User: How does a minibinder grip a surface that mixes arginines, acidic loops and exposed strand backbone, when every polar contact competes with water? The target is a eukaryotic Fe2OG dioxygenase domain-containing protein.

Target: MAPRSKPKSKHSKSQSADPSSLKTLAKTPQRPNWPTLTPLVPTLDLTVTTLLRNQILLIPNFFTTTLCRTYTTFLSTLPLATTPGKPKRGEAVRVNDRFQVHDPTFAQMLWTQTSLQELVTHFESPSIWGGEVLGLNPNIRVYRYRPGQFFDKHYDESNQLNVGEPSIGAKTTWTLLIYLSRCEGGQTVFYPEGPKNGPIPEPIVAEVEPGLALLHRHGDDCLLHEGREVKGGEKWVLRSDLVVKR

Starting binder: MTLEEALEAAFKEAFGDDEDLRAKIRIVSPGRPPLTLPVKPGPDDAVFEAIRERIREDEDSVQITIRLFAKDPDDGTRTAVARRITVRFKREEE

Predicted starting complex, target first:
Amino acid sequence: MAPRSKPKSKHSKSQSADPSSLKTLAKTPQRPNWPTLTPLVPTLDLTVTTLLRNQILLIPNFFTTTLCRTYTTFLSTLPLATTPGKPKRGEAVRVNDRFQVHDPTFAQMLWTQTSLQELVTHFESPSIWGGEVLGLNPNIRVYRYRPGQFFDKHYDESNQLNVGEPSIGAKTTWTLLIYLSRCEGGQTVFYPEGPKNGPIPEPIVAEVEPGLALLHRHGDDCLLHEGREVKGGEKWVLRSDLVVKR
Amino acid sequence: MTLEEALEAAFKEAFGDDEDLRAKIRIVSPGRPPLTLPVKPGPDDAVFEAIRERIREDEDSVQITIRLFAKDPDDGTRTAVARRITVRFKREEE
């Protein structure tokens, strides 16, 4: 049965109360209607694993498998754009599909409604963050890598920004990646520096697992790293950064 | 080549014709924090002096990582790529 006019009026009222919806805007990215951040593993059941001291941290099961599926279904509706094929001088070759939005509300939700704020704030050596942690970068980036896609070797660099009200000068210090899917290949691989005349250190491999959060230091102390070619399936990544007071 | 001449040649090769390209160098020395400092195309006595201080008296080369910066115009991500070079030179104090 088709809905009656009275139910249509209620639906119209409800939809008009959310003018920021992507459904009402053309091509310009607007604040997405992000799914709620549930279900989550309780904070006491999460462990921060050190992959490389002071450089690379992992939080397995940061998102549940259910939440990952909810997010990838939602992210698939976003208008992703494939990267251009020709890097400029100083750019690594980068082939992926991507969506970006400035969303301080979602950055705040991701910071406060998951375990992230608790785990970061109570980390055993908080000086590694490079200052007083204020939260997450409101520049929310979504990446999808299809088979054959990759991000060649590069360093992540710090950004300066202003956050909050009143506005506070801040900078980014650590990259946050949240992997949302399982795929073949697609590992994030880090290449530590070796001594001038010594052996080259072994690469450090972070495997792609749904719900895994990866934090790695960026800026001057960033390790060279890459996203290896995806061989099968799709790799979905949600990115922000830790933000500290300047 | 002197150290300064070798450094000028290496930097010219790294920057090419792009005078707006931003870069930093990085030198890892045993027992010291890494030296990291911004560089621009062209000679810079302060940069050359900082590099010279990282070279021991018995060395005739220095290994330098040059990081070239970019900012993605679409998603605002800032990255760098690296070129590792070994700069060889003749010592004039024999």

Expert: It has to repay the cost of shedding that water with matched charges, hydrogen bonds and close packing. The structures and binding effects here, however plausible, are computed rather than measured.

User: Binder Q63 grazes target K196, A70 packs on target E91, D74 pairs with target R98, and A80 lies against target Y155, backbone bonded to backbone. Is binding worse or better with Q63Y+A70V+D74N+A80K?

Expert: Far worse, in the prediction, with no reliable pose. Crowding at the alanine sites or the lost charge could be responsible.

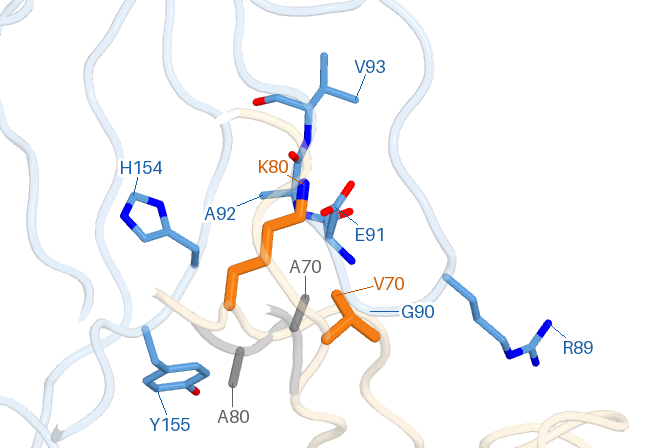
A80K and A70V overlaid on the baseline pose near target E91 and Y155, with old side chains gray, new ones orange and target residues blue. Dashes in these pictures mark polar contacts in a single prediction; some don't hold up in repeat predictions, and the text doesn't count them.

User: Binder T77 hydrogen-bonds to target R141 and Y143; V81 rests on target G90, E91 and A92. Say we engineer in T77E+V81W. Gain, loss or no real change?

Expert: A predicted loss. E77 pairs with target R94 and R239 but sits near target D156, while W81 bonds to the G90 backbone and loses A92. Repulsion or bulk may outweigh the new bridges.

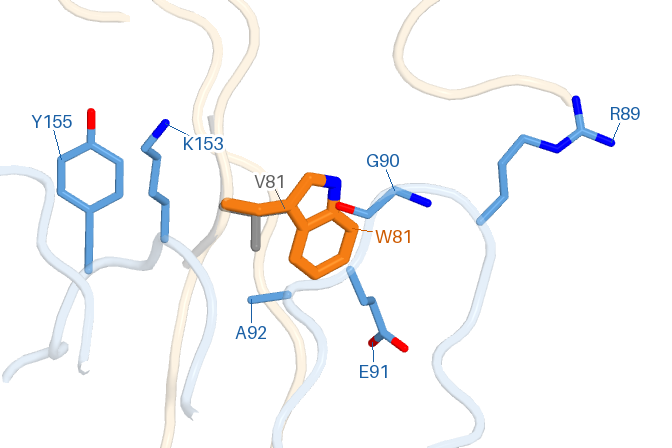
V81W beside target G90, E91 and A92.

User: Binder K24 pairs with target D220, and A70 touches target E91. Claim: K24R+A70K beats the baseline. Agree or disagree?

Expert: Disagree; it is predicted to bind worse. R24 adds target E157, but K70 hardly reaches E91, and binder D72 loses target R94 and R98. The lysine may unsettle that basic patch.

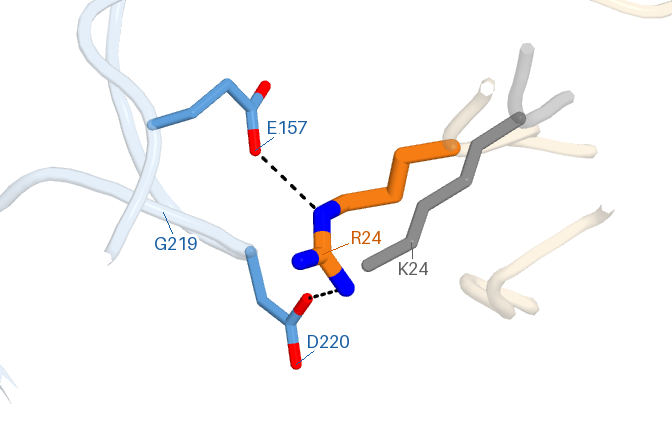
K24R near target E157 and D220.

User: Binder R78 bonds to target E157's backbone and to N159; R84 grazes target E193. I'm worried R78M+R84H might wreck binding. Should I be?

Expert: No, predicted binding is about unchanged, and the baseline stays. H84 has no lasting contact. M78 keeps the backbone bond and packing, suggesting these matter more than charge.

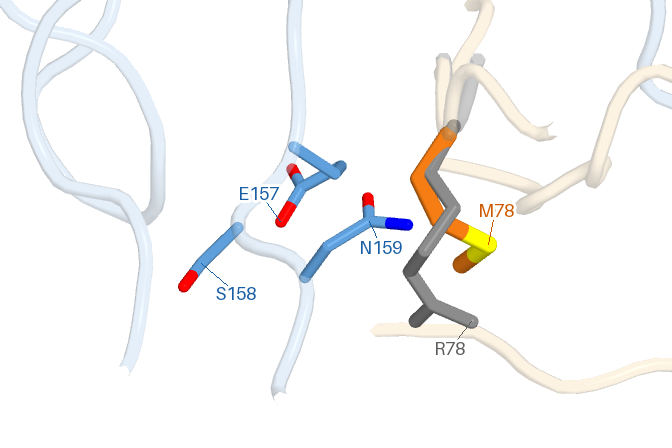
R78M beside target E157, S158 and N159.

User: Binder R26 bridges target E193 and D221, R67 packs on target Y155, and both bond to target D220's backbone. Worse or better with R26H+R67I?

Expert: Worse, as modelled. Neither replacement holds a contact, probably lacking the reach and charge for this acidic patch.

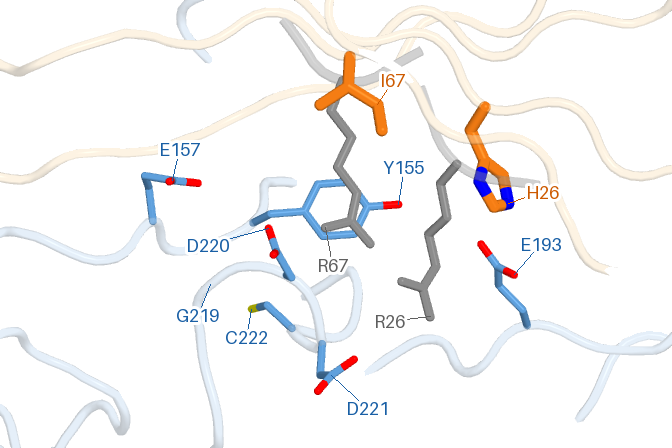
R26H and R67I near target Y155, E193, D220 and D221.

User: Binder L21 packs on target R89 and F69 on target E157; T36 brushes target D220, and G76 target N139 and N159. Gain, loss or no change from L21W+T36R+F69L+G76H?

Expert: A large predicted loss, without a dependable pose. Replacing glycine might strain the turn leading into binder strand 4, but no substitution is isolated.

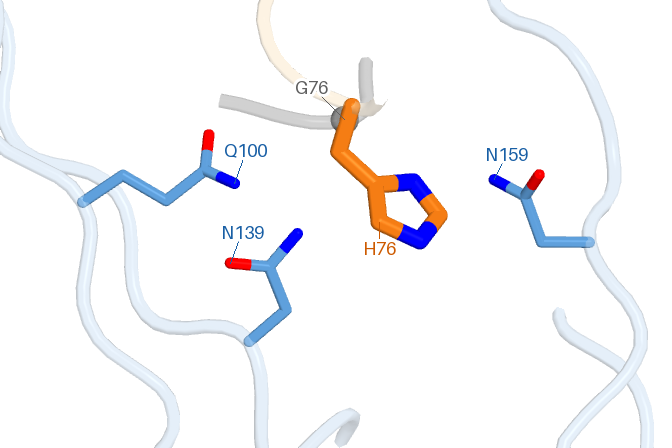
G76H near target Q100, N139 and N159.

User: Binder K24, R26 and R67 engage the target's acidic patch around D220, which T36 skims. Claim: K24R+R26Y+T36E+R67W improves binding. Agree?

Expert: Disagree; binding is predicted to be far worse, with no convincing pose. Removing two arginines and adding an acid plausibly spoils the charge match.

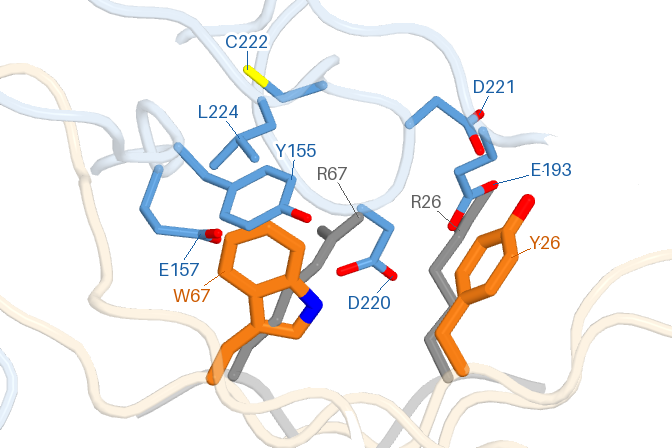
R26Y and R67W overlaid on the baseline pose near target Y155, E193 and D220.

User: Binder F15's backbone bonds to target R89, K24 pairs with target D220, and R78 lines target E157. D75 bridges target R94 and R98 and bonds to Y143. Should I worry about F15H+K24F+D75S+R78K?

Expert: Yes, predicted binding worsens sharply and the pose is uncertain. Losing the well-connected D75 is one suspect among several.

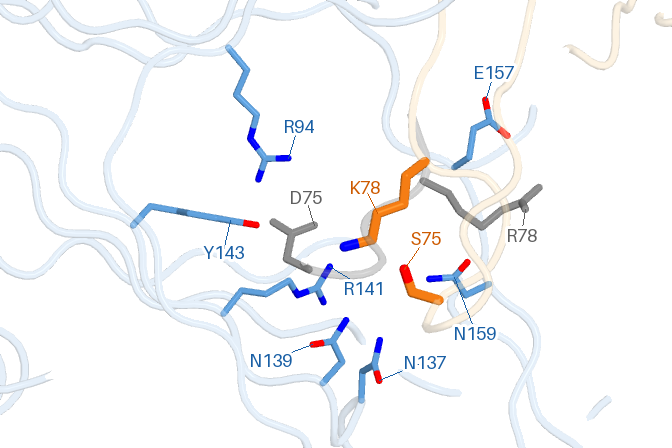
D75S and R78K overlaid on the baseline pose near target R94, Y143 and E157.

User: Binder A14's backbone bonds to target R89; R67 contacts target Y155 and D220. Worse or better with A14L+R67Y?

Expert: Neither; the prediction is about level, so the baseline stands. L14 keeps the backbone bond, and Y67 still packs on Y155. Arginine seems dispensable here, casting suspicion on R26 in the mutants that replaced both.

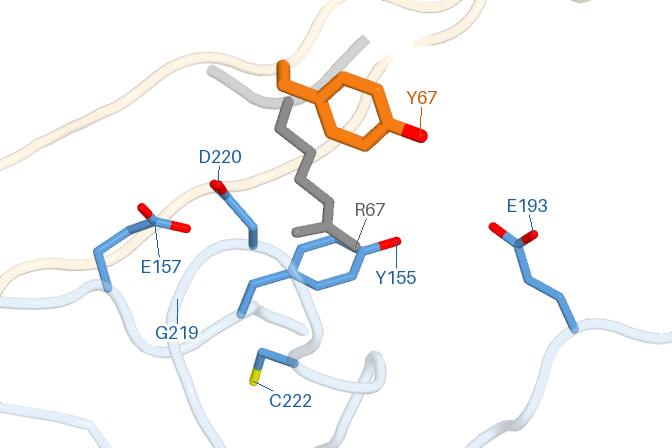
R67Y near target Y155 and D220.

User: Binder E59 pairs with target K196, and A82 packs on target Y155. Say we introduce E59Q+A82G. Gain, loss or no change?

Expert: A predicted gain, making this the baseline. Both direct contacts fade, but binder K24 gains target E157, R67 gains target E193, and binder R83 no longer sits close to the like-charged target R89. Glycine may let the loop settle differently.

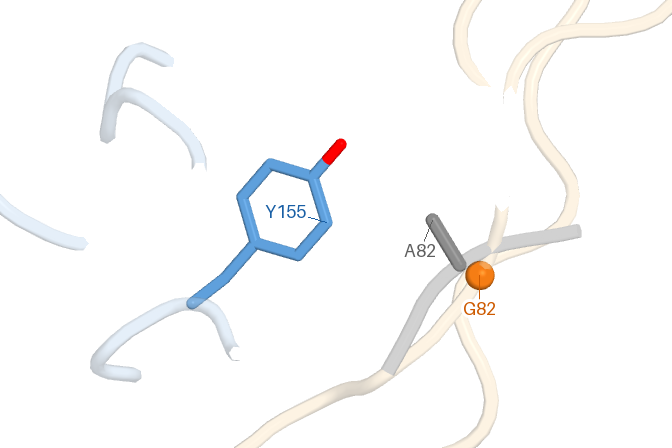
A82G beside target Y155.

User: Binder D72 bridges target R94 and R98; T77 bonds to target R141 and Y143. Claim: D72Q+T77Y binds better. Agree?

Expert: Disagree; it is modelled as worse. Q72 makes only a backbone bond to target K88, and Y77 packs on target R141 and R239. That seems poor compensation for the lost bridges and hydrogen bonds.

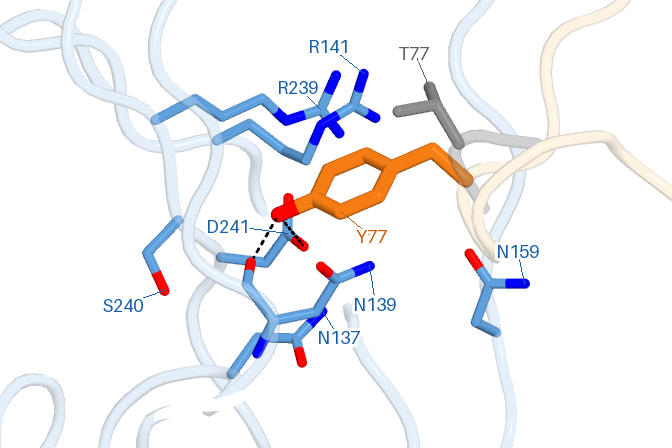
T77Y near target R141 and R239.

User: Binder R26 bridges target E193 and D221, and A80 pairs with target Y155's backbone. Might R26P+A80L wreck binding?

Expert: Yes, it is predicted to be far worse, with no trustworthy pose. Proline removes a charge and suits strands poorly, while leucine may crowd the backbone pairing.

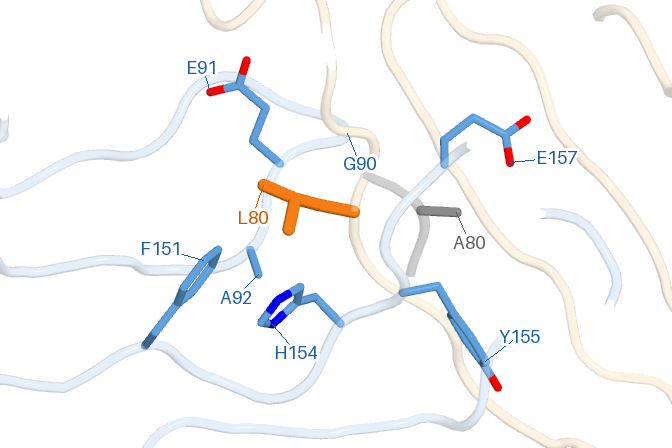
A80L near target H154, Y155 and E157.

User: Binder P30 has no lasting contact; R78 lies along target E157 to N159. Worse or better with P30D+R78K?

Expert: Better, by prediction, and both are carried forward. D30 packs on target K196 and bonds to its backbone, while K78 retains the E157 backbone bond. The added hold on K196 may explain it.

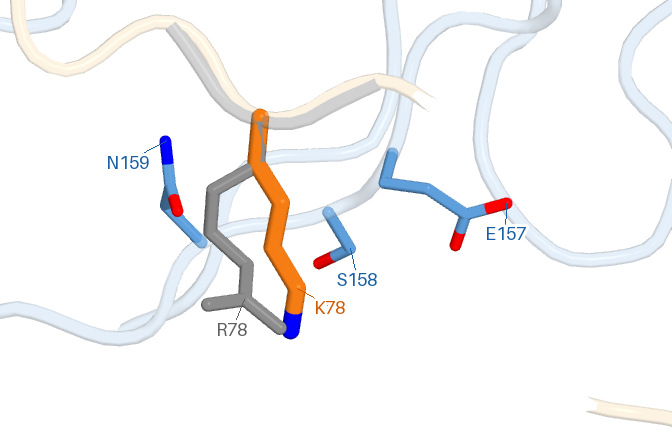
R78K beside target E157, S158 and N159.

User: Binder A9 makes no steady contact, V28 and S61 touch target K196, and V81 rests on target G90 to A92 and H154. Gain, loss or no change from A9E+V28I+S61D+V81T?

Expert: A predicted gain, giving a new baseline. E9 stays out of contact, I28 adds packing on target E193, D61 pairs with K196, and T81 bonds to the G90 backbone. Any of these may contribute; threonine adds a hydroxyl without tryptophan's bulk.

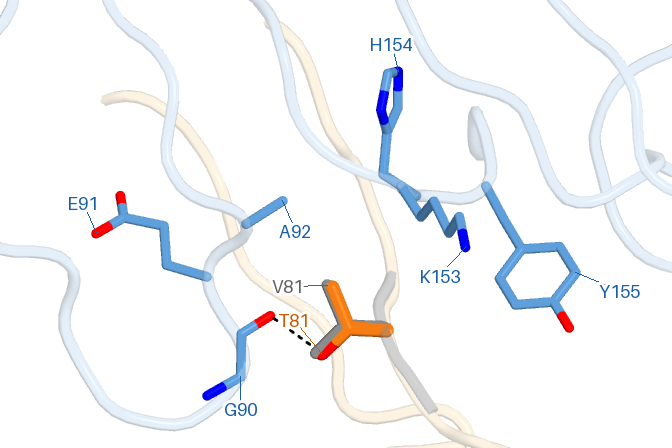
V81T beside target G90, A92 and H154.

User: Binder L21 packs on target R89, and D30 now only grazes target K196. Claim: L21F+D30W beats the baseline. Agree?

Expert: Disagree; predicted binding is worse. F21 still packs on R89, W30 finds no partner, and binder K24 loses its bond to target G219's backbone. These small contact changes leave the cause unclear.

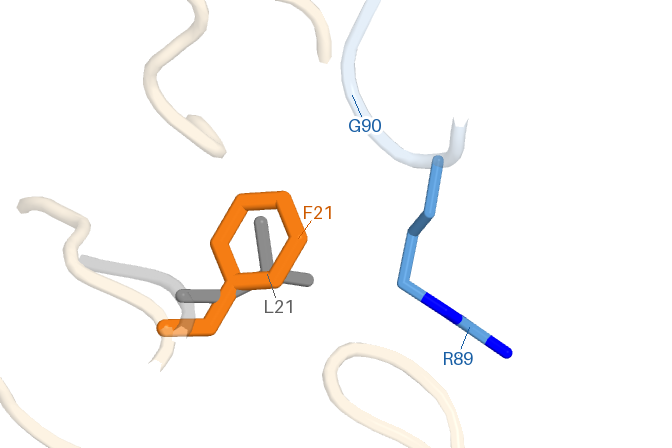
L21F beside target R89 and G90.

User: Which design comes out best?

Expert: The one carrying A9E+V28I+P30D+E59Q+S61D+R78K+V81T+A82G, predicted to bind far better than the start, with a confidently modelled interface.

Final binder: MTLEEALEEAFKEAFGDDEDLRAKIRIISDGRPPLTLPVKPGPDDAVFEAIRERIREDQDDVQITIRLFAKDPDDGTKTATGRRITVRFKREEE

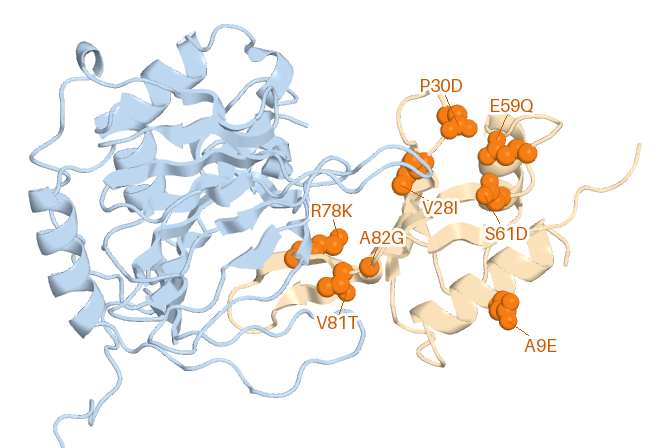
The final complex, target pale blue and binder pale orange, with side chains that differ from the start as orange spheres.

User: What does this target want from a binder?

Expert: The predictions favor charges matched patch by patch. Binder acids D72, D74 and D75 face target R94 and R98, with T77 bonding to target R141 and Y143. Binder K24 and R26 meet the target's acidic E157, E193, D220 and D221, while I28 and D61 hold target K196.

Between the patches, binder positions 78 and 80 pair with the backbone of target E157 and Y155. Position 78 accepts arginine, lysine or methionine, and 67 accepts arginine or tyrosine against Y155. Small residues are favored at 70, 80 and 82, and threonine at 81.

The predictions argue against neutralizing the acidic cluster, replacing R26, or adding bulk at 76, 77, 80 or 81. Every mutant combines substitutions, so each single-position preference remains an inference.